Tuning a minibinder against a Polaribacter Hpt domain

How can a small helical protein grip a surface that mixes oily and charged side chains? That is the problem posed by this site on an Hpt domain-containing protein from Polaribacter. All structures and outcomes here are computed, and none has been tested experimentally.

Target: MITEQPNFTVIDKMSGGSSDVRVLILEVIKEEFPEEQKEYFYQLEQKNYKKLQEIVHKIKHKISTLGLEESYVIANNYEKNLRKESLELATDFKDILTIIENFVKKIS

Starting binder: MVDEKEIKLFEALVKIAEQLYDTDPELLKSVLKRAAKRLEKNSKGDPDSIFFLGYIKYLIEAVEKKEKKN

Predicted starting complex, target first:
């Protein structure tokens, strides 16, 4: 069970503590993540492993940016599984997506 | 006249570019594109805003060239 929650540790290090840069980074995530999540579930339904790898790779970077260290390891391993056309860890990845979705809704 | 807020944003963008250019160029590009859009919307045509926008666009092009090589 994933209990990890998004935080600003990585973002604040990137931005040197700049609140304006933090806002820009969060706006990127708010704009891009909903579409990436939507495309992920579509391609999962289509079993398009190549596109799934691309989408998971993009979301993995957002996971890292949100300071989700444990979730990043899971996402990285899931990406490797997808290269082998395996859906192992797909349920864990879905839980990570829900965590990020709730965070994006809260900061909107 | 240059807004102090825009100067601080530009300085922070230069700093983040130094950190992200090699490590997360895709995030850097996304941040820079949003910053350019914001600056264009708020610009009064002043020389500093023109310079900042030009530099941001140069960085975006540099990241895009880096992505093509990879």
């Amino acid at each position: 069970m994933i209990t990890e929650q998004p935080n600003f540790t990585v973002i604040d290090k990137m931005s040197g503590g700049s609140s304006d840069v933090r806002v820009l980074i969060l706006e990127v995530i708010k704009e891009e993540f909903p579409e990436e999540q939507k495309e992920y579930f579509y391609q999962l339904e289509q079993k398009n492993y190549k596109k799934l790898q691309e989408i998971v790779h993009k979301i993995k970077h957002k996971i890292s940016t949100l300071g989700l260290e444990e979730s990043y390891v899971i996402a990285n391993n899931y990406e490797k599984n997808l290269r082998k056309e395996s859906l192992e860890l797909a349920t864990d990845f879905k839980d990570i997506l829900t965590i990020i979705e709730n965070f994006v809704k809260k900061i909107s | 006249m240059v807004d102090e807020k825009e100067i601080k944003l530009f300085e922070a963008l230069v700093k983040i570019a130094e950190q992200l250019y090699d490590t997360d160029p895709e995030l850097l590009k996304s941040v820079l594109k949003r910053a350019a859009k914001r600056l264009e919307k708020n610009s009064k045509g002043d020389p500093d805003s023109i310079f900042f926008l030009g530099y941001i666009k140069y960085l975006i092009e540099a990241v895009e060239k880096k992505e093509k090589k990879n």

Initially, the binder's I16 and L20 (helix 1) and L27 (helix 2) rest against target M14. Along helix 2, S30, V31 and R34 cover target L24, I25 and V28, while R34 and R38 pair with acidic residues. Mutations always refer to the binder, and each round modifies the best design so far, the baseline.

Round 1. How should A12L+L13P+L20A+S30G rank against the baseline? Result: far below it in predicted binding, with no reliable placement on the target. Alanine shortens the side chain meeting target M14, and glycine removes the hydroxyl that bonds to target E32. Proline may also disrupt helix 1.

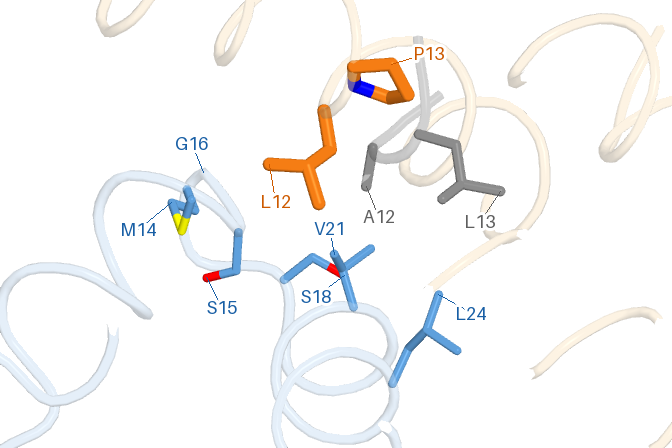
A12L and L13P near target S18, V21 and L24, with old side chains gray, new ones orange and target residues blue. Dashes in these pictures mark polar contacts in a single prediction; a bond that most other predictions lack is treated as absent in the text.

Round 2. Imagine a version differing only by A12S+L20H+R34E+R38Y. How would its affinity compare? Result: much lower predicted affinity, and no dependable pose. The arginines formed salt bridges with target D20, E27 and E31. Removing both and putting glutamate at 34 plausibly turns attraction into repulsion.

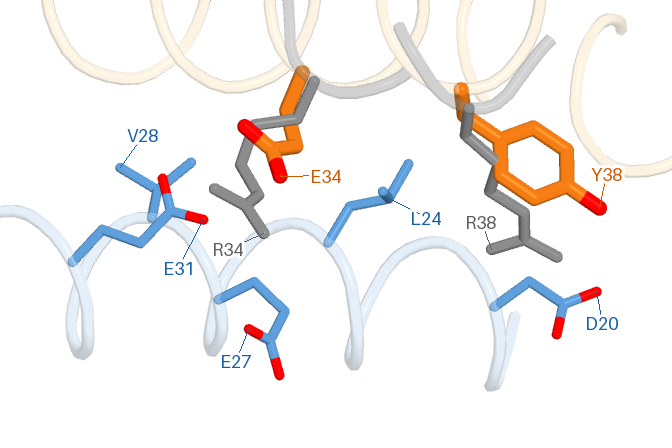
R34E and R38Y with target D20, E27 and E31.

Round 3. After A12Y+L13Q+I16L+Q19A, how well does the design bind? Result: probably far less well, as the model cannot place it confidently. Only I16 had a firm contact, with target M14. Tyrosine might crowd target S18 and V21, but no mutation can be singled out.

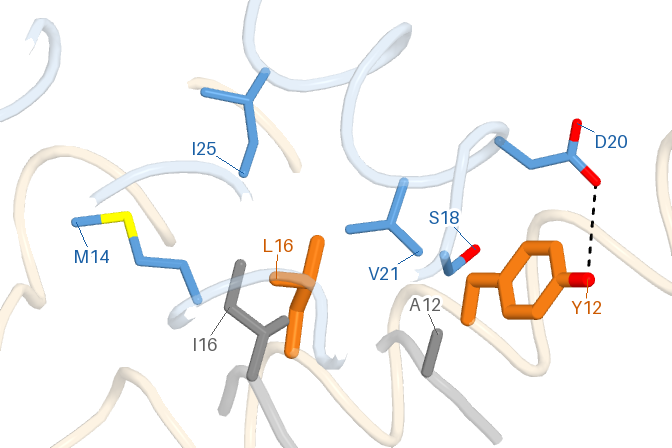
I16L and A12Y near target M14, S18 and V21.

Round 4. Is binding diminished by A12E+L20E? Result: yes, it is predicted to weaken, and the pose is uncertain. A12 grazed target V21 and L20 leaned on target M14. Charges probably fit poorly beside these nonpolar side chains.

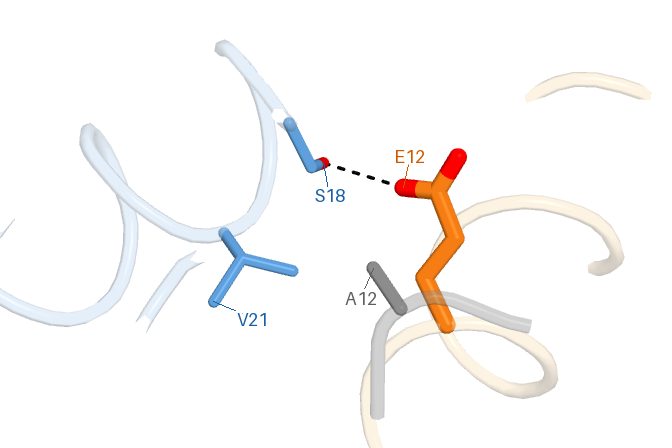
A12E beside target S18 and V21.

Round 5. Evaluate E6D+E26F+L27M+R34K: better, worse or equivalent? Result: a better predicted binder, which becomes the baseline. Flexible M27 lies against target I25 and V28, whereas leucine met M14. K34 keeps the salt bridge to target E31, drops that to E27 and adds contact with L24. F26 brushes target H57, D6 makes no steady contact, and binder D24 loses its hydrogen bond to target H61. Improved nonpolar packing may outweigh the losses.

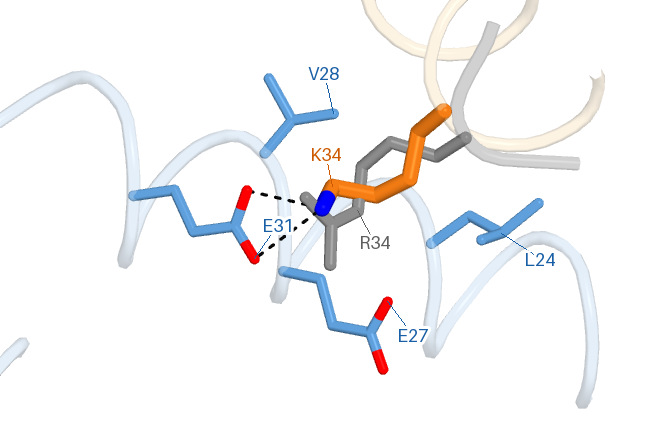
R34K among target L24, E27, V28 and E31.

Round 6. Where should F26Y+M27L+V31F+A35K rank? Result: far below the baseline in predicted binding, without a trustworthy pose. V31 already sat against target L24 and I25, so phenylalanine may not fit. The variant also gives up the methionine that reached target I25 and V28.

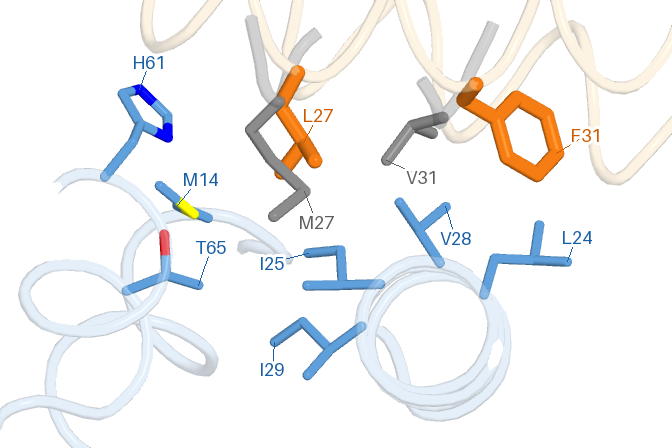
M27L and V31F near target L24, I25 and V28.

Round 7. Suppose the only changes are K5A+L9N+L13P+K34R. How would affinity compare? Result: much lower, by prediction, with no settled placement. Positions 5, 9 and 13 lightly touched the target around D20 and V21. Arginine at 34 was compatible with the starting interface, so proline, unable to donate a helical backbone hydrogen bond, is a likelier suspect.

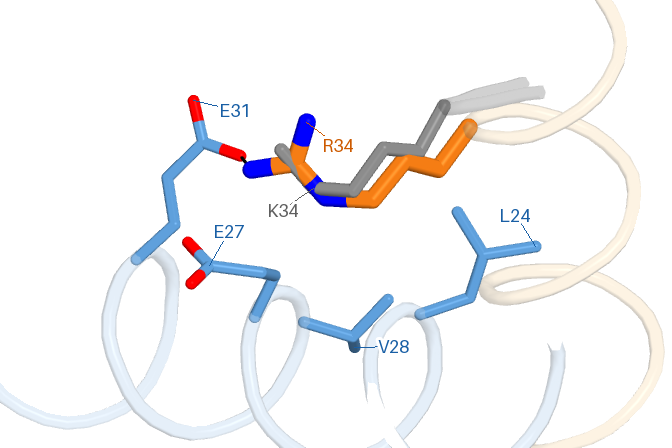
K34R with target L24, E27, V28 and E31.

Round 8. How well does the design bind after Q19T+F26H+M27Q+S30N? Result: probably much less well, and no convincing complex emerges. M27 and S30 both contacted target V28. Two polar amides may be costly to bury against that valine.

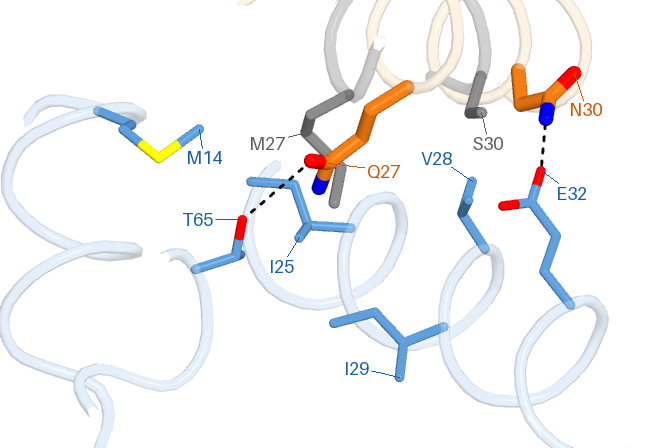
M27Q and S30N near target I25, V28 and E32.

Round 9. Does I16L diminish binding? Result: no, predicted binding is greatly enhanced, and this is the new baseline. In the previous baseline, isoleucine only skimmed target M14 and V21, whereas leucine settles against M14. Moving the side chain's branch outward apparently improves the fit, and leucine also favors helices. Round 3 included this mutation, so its companions likely caused that setback.

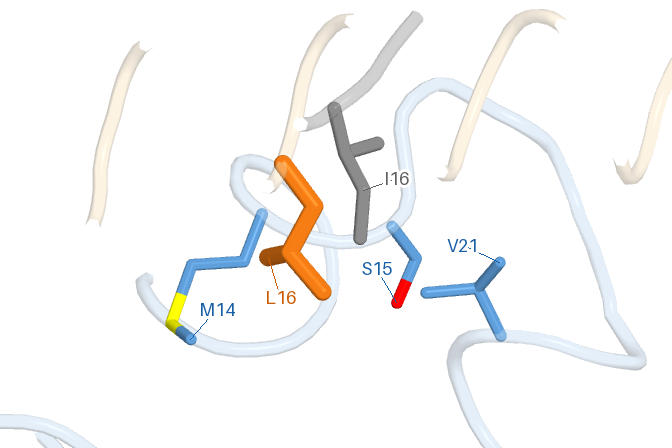
I16L beside target M14, S15 and V21.

Round 10. Is L16F+Q19V+L20R+R38K better, worse or equivalent? Result: a far worse predicted binder. F16 reaches target M14, V21 and I25, R20 still meets M14, and K38 retains the salt bridge that R38 now makes with target E27. V19 makes no steady contact, and binder D24 leaves target H61. The contacts hardly explain so large a drop, though charge beside M14 may be costly.

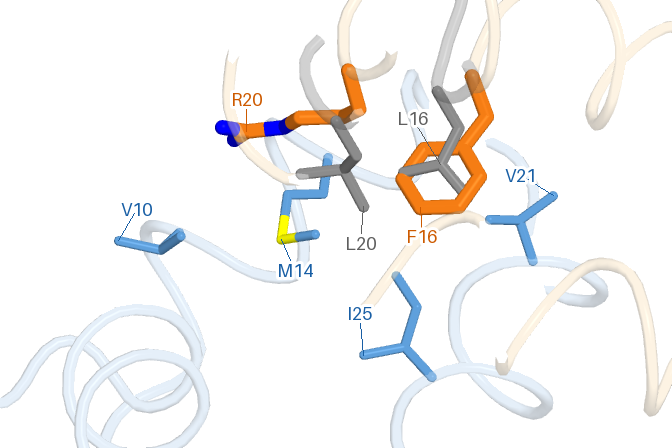
L16F and L20R near target M14, V21 and I25.

Round 11. How does A12F+Q19R+M27V+S30Y rank? Result: far below the baseline in predicted binding, with its position unresolved. Aromatic rings replace small residues facing target V21 and V28 and may crowd them. Valine may also lack methionine's reach toward target I25.

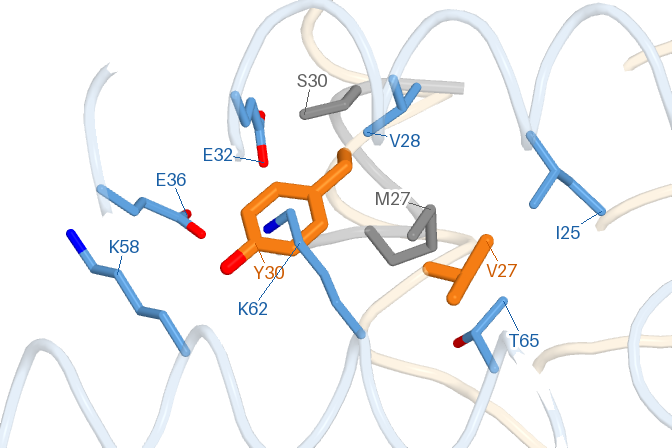
M27V and S30Y near target I25, V28 and E32.

Round 12. Picture the baseline with just R38Q+L53V. How would affinity compare? Result: higher predicted affinity, so both mutations carry forward. Q38 trades the salt bridge with target E27 for light contact with D20 and L24. Position 53, in helix 3, has no steady target contact before or after. That bridge seems dispensable, but the contacts leave the gain unexplained.

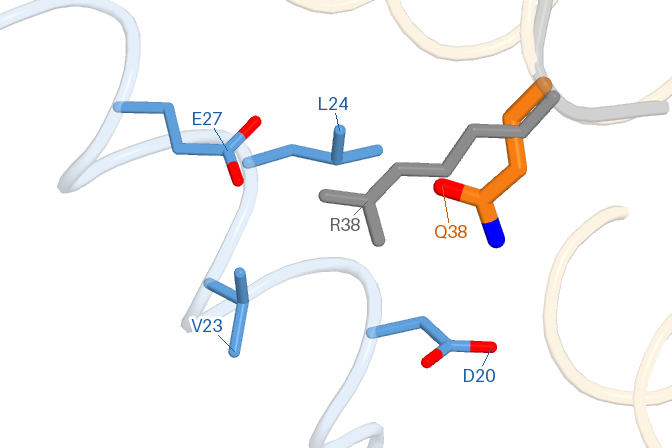
R38Q near target D20, L24 and E27.

Round 13. After K29A+S30A, how well does it bind? Result: probably about as well, so the baseline stands. A30 keeps the contact with target V28 but cannot hydrogen-bond to E32, and position 29 remains off the interface. Elsewhere, binder Q19 bonds to target M14's backbone and M27 reaches target I29, possibly compensating.

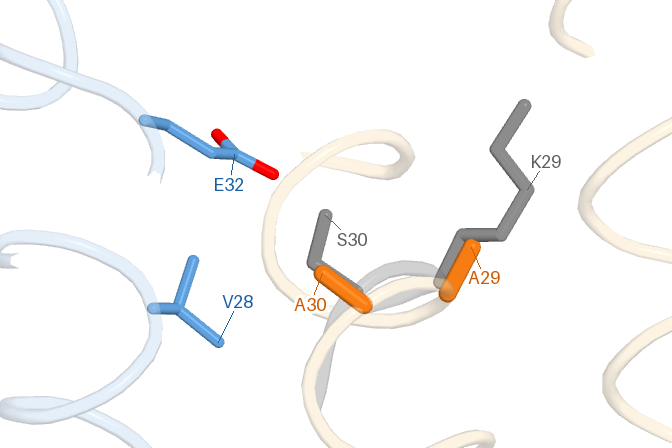
S30A and K29A with target V28 and E32.

Round 14. Is binding diminished by K8Q+Q19I+S30A+E67V? Result: no, predicted binding is roughly unchanged, and the baseline stays. Positions 8 and 67 do not engage the target, and I19, like glutamine, skims target K13 and M14. Binder K5 loses its salt bridge to target D20, and F26 leaves target K58. A30 again contacts target V28, suggesting that smallness matters more than the hydroxyl.

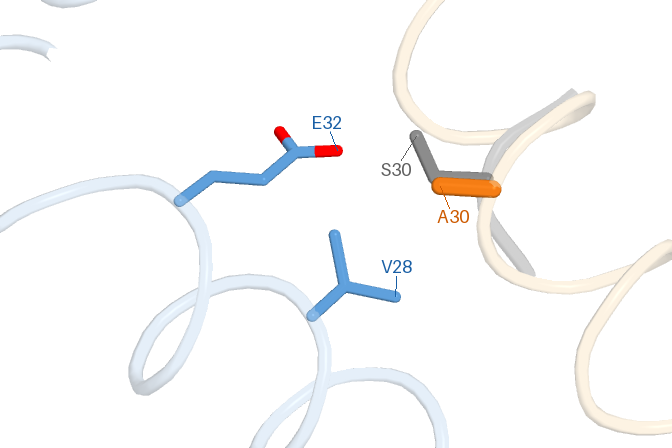
S30A beside target V28 and E32.

Round 15. Evaluate K5R+L16R+D24E+S30E: better, worse or equivalent? Result: far worse in predicted binding. R16 exchanges leucine's fit against target M14 for backbone hydrogen bonds to K13 and M14. E30 sits near the like charge of target E32, R5 lacks the baseline's salt bridge to target D20, and loop residue 24 shifts from target H61 to M14. Binder M27 also loses target I25. Repulsion and poorer packing probably outweigh the new contacts.

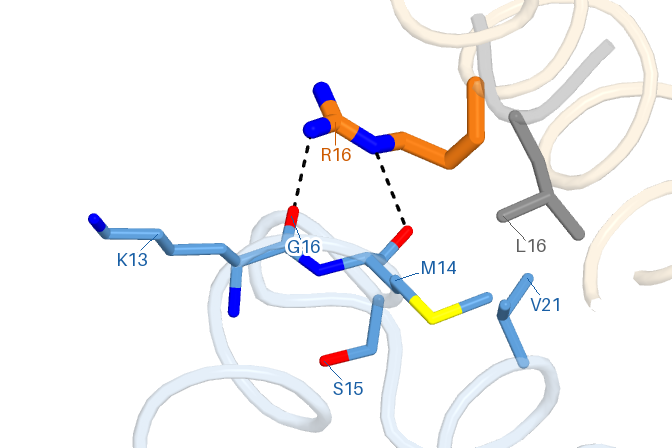
L16R near target K13, M14, S15 and G16.

Round 16. Where should K15G+Q19I+F26S+A35G rank? Result: above the baseline in predicted binding, and all four are kept. S26 gives up phenylalanine's contact with target K58, position 15 stays clear, and positions 19 and 35 remain marginal. Binder A12 now presses against target V21 and V31 gains target V28, while M27 loses target I25. A small repositioning may explain the gain, since glycine itself usually destabilizes helices.

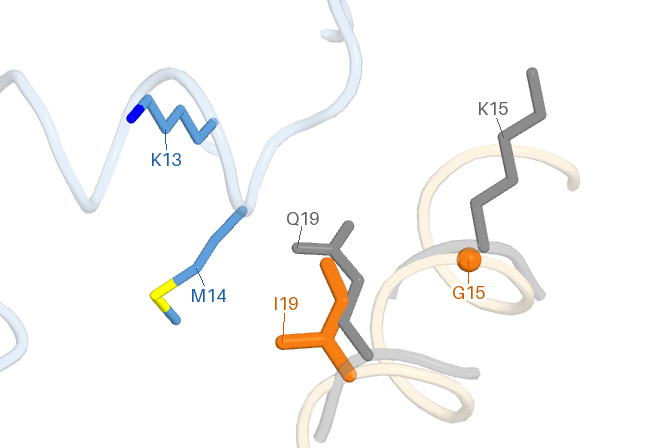
Q19I and K15G near target K13 and M14.

This last design is the best overall, with a confidently modelled interface and far better predicted binding than the start. It carries E6D+K15G+I16L+Q19I+E26S+L27M+R34K+A35G+R38Q+L53V.

Final binder: MVDEKDIKLFEALVGLAEILYDTDPSMLKSVLKKGAKQLEKNSKGDPDSIFFVGYIKYLIEAVEKKEKKN

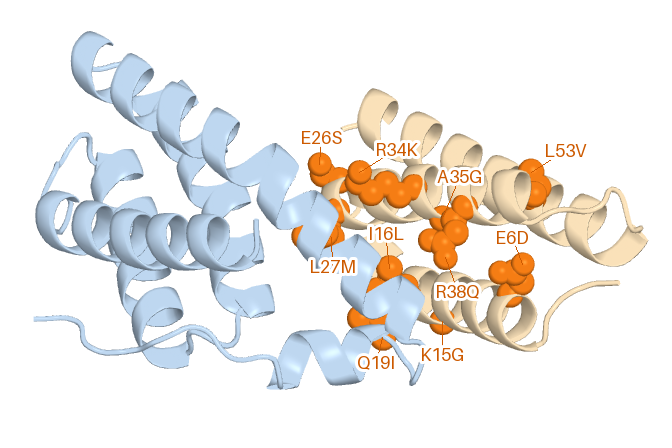
The final complex, with the target pale blue, the binder pale orange and side chains differing from the start as orange spheres.

What does this target want? The predictions favor a nonpolar center: binder L16 and L20 against target M14, A12 and L13 against V21, and M27 and V31 against V28, with V31 also covering L24 and I25. Only leucine at 16 is shown to help on its own. Position 30 suits a small serine or alanine.

At the rim, the favored design pairs binder K34 with target E31, and K5 and neutral Q38 with target D20, while T23 and D24 meet target H61. The predictions discourage proline at 13, charge at 16 or 20, acids at 30 or 34, and bulky rings at 12, 30 or 31, although each of these warnings comes from mutations tested in combination.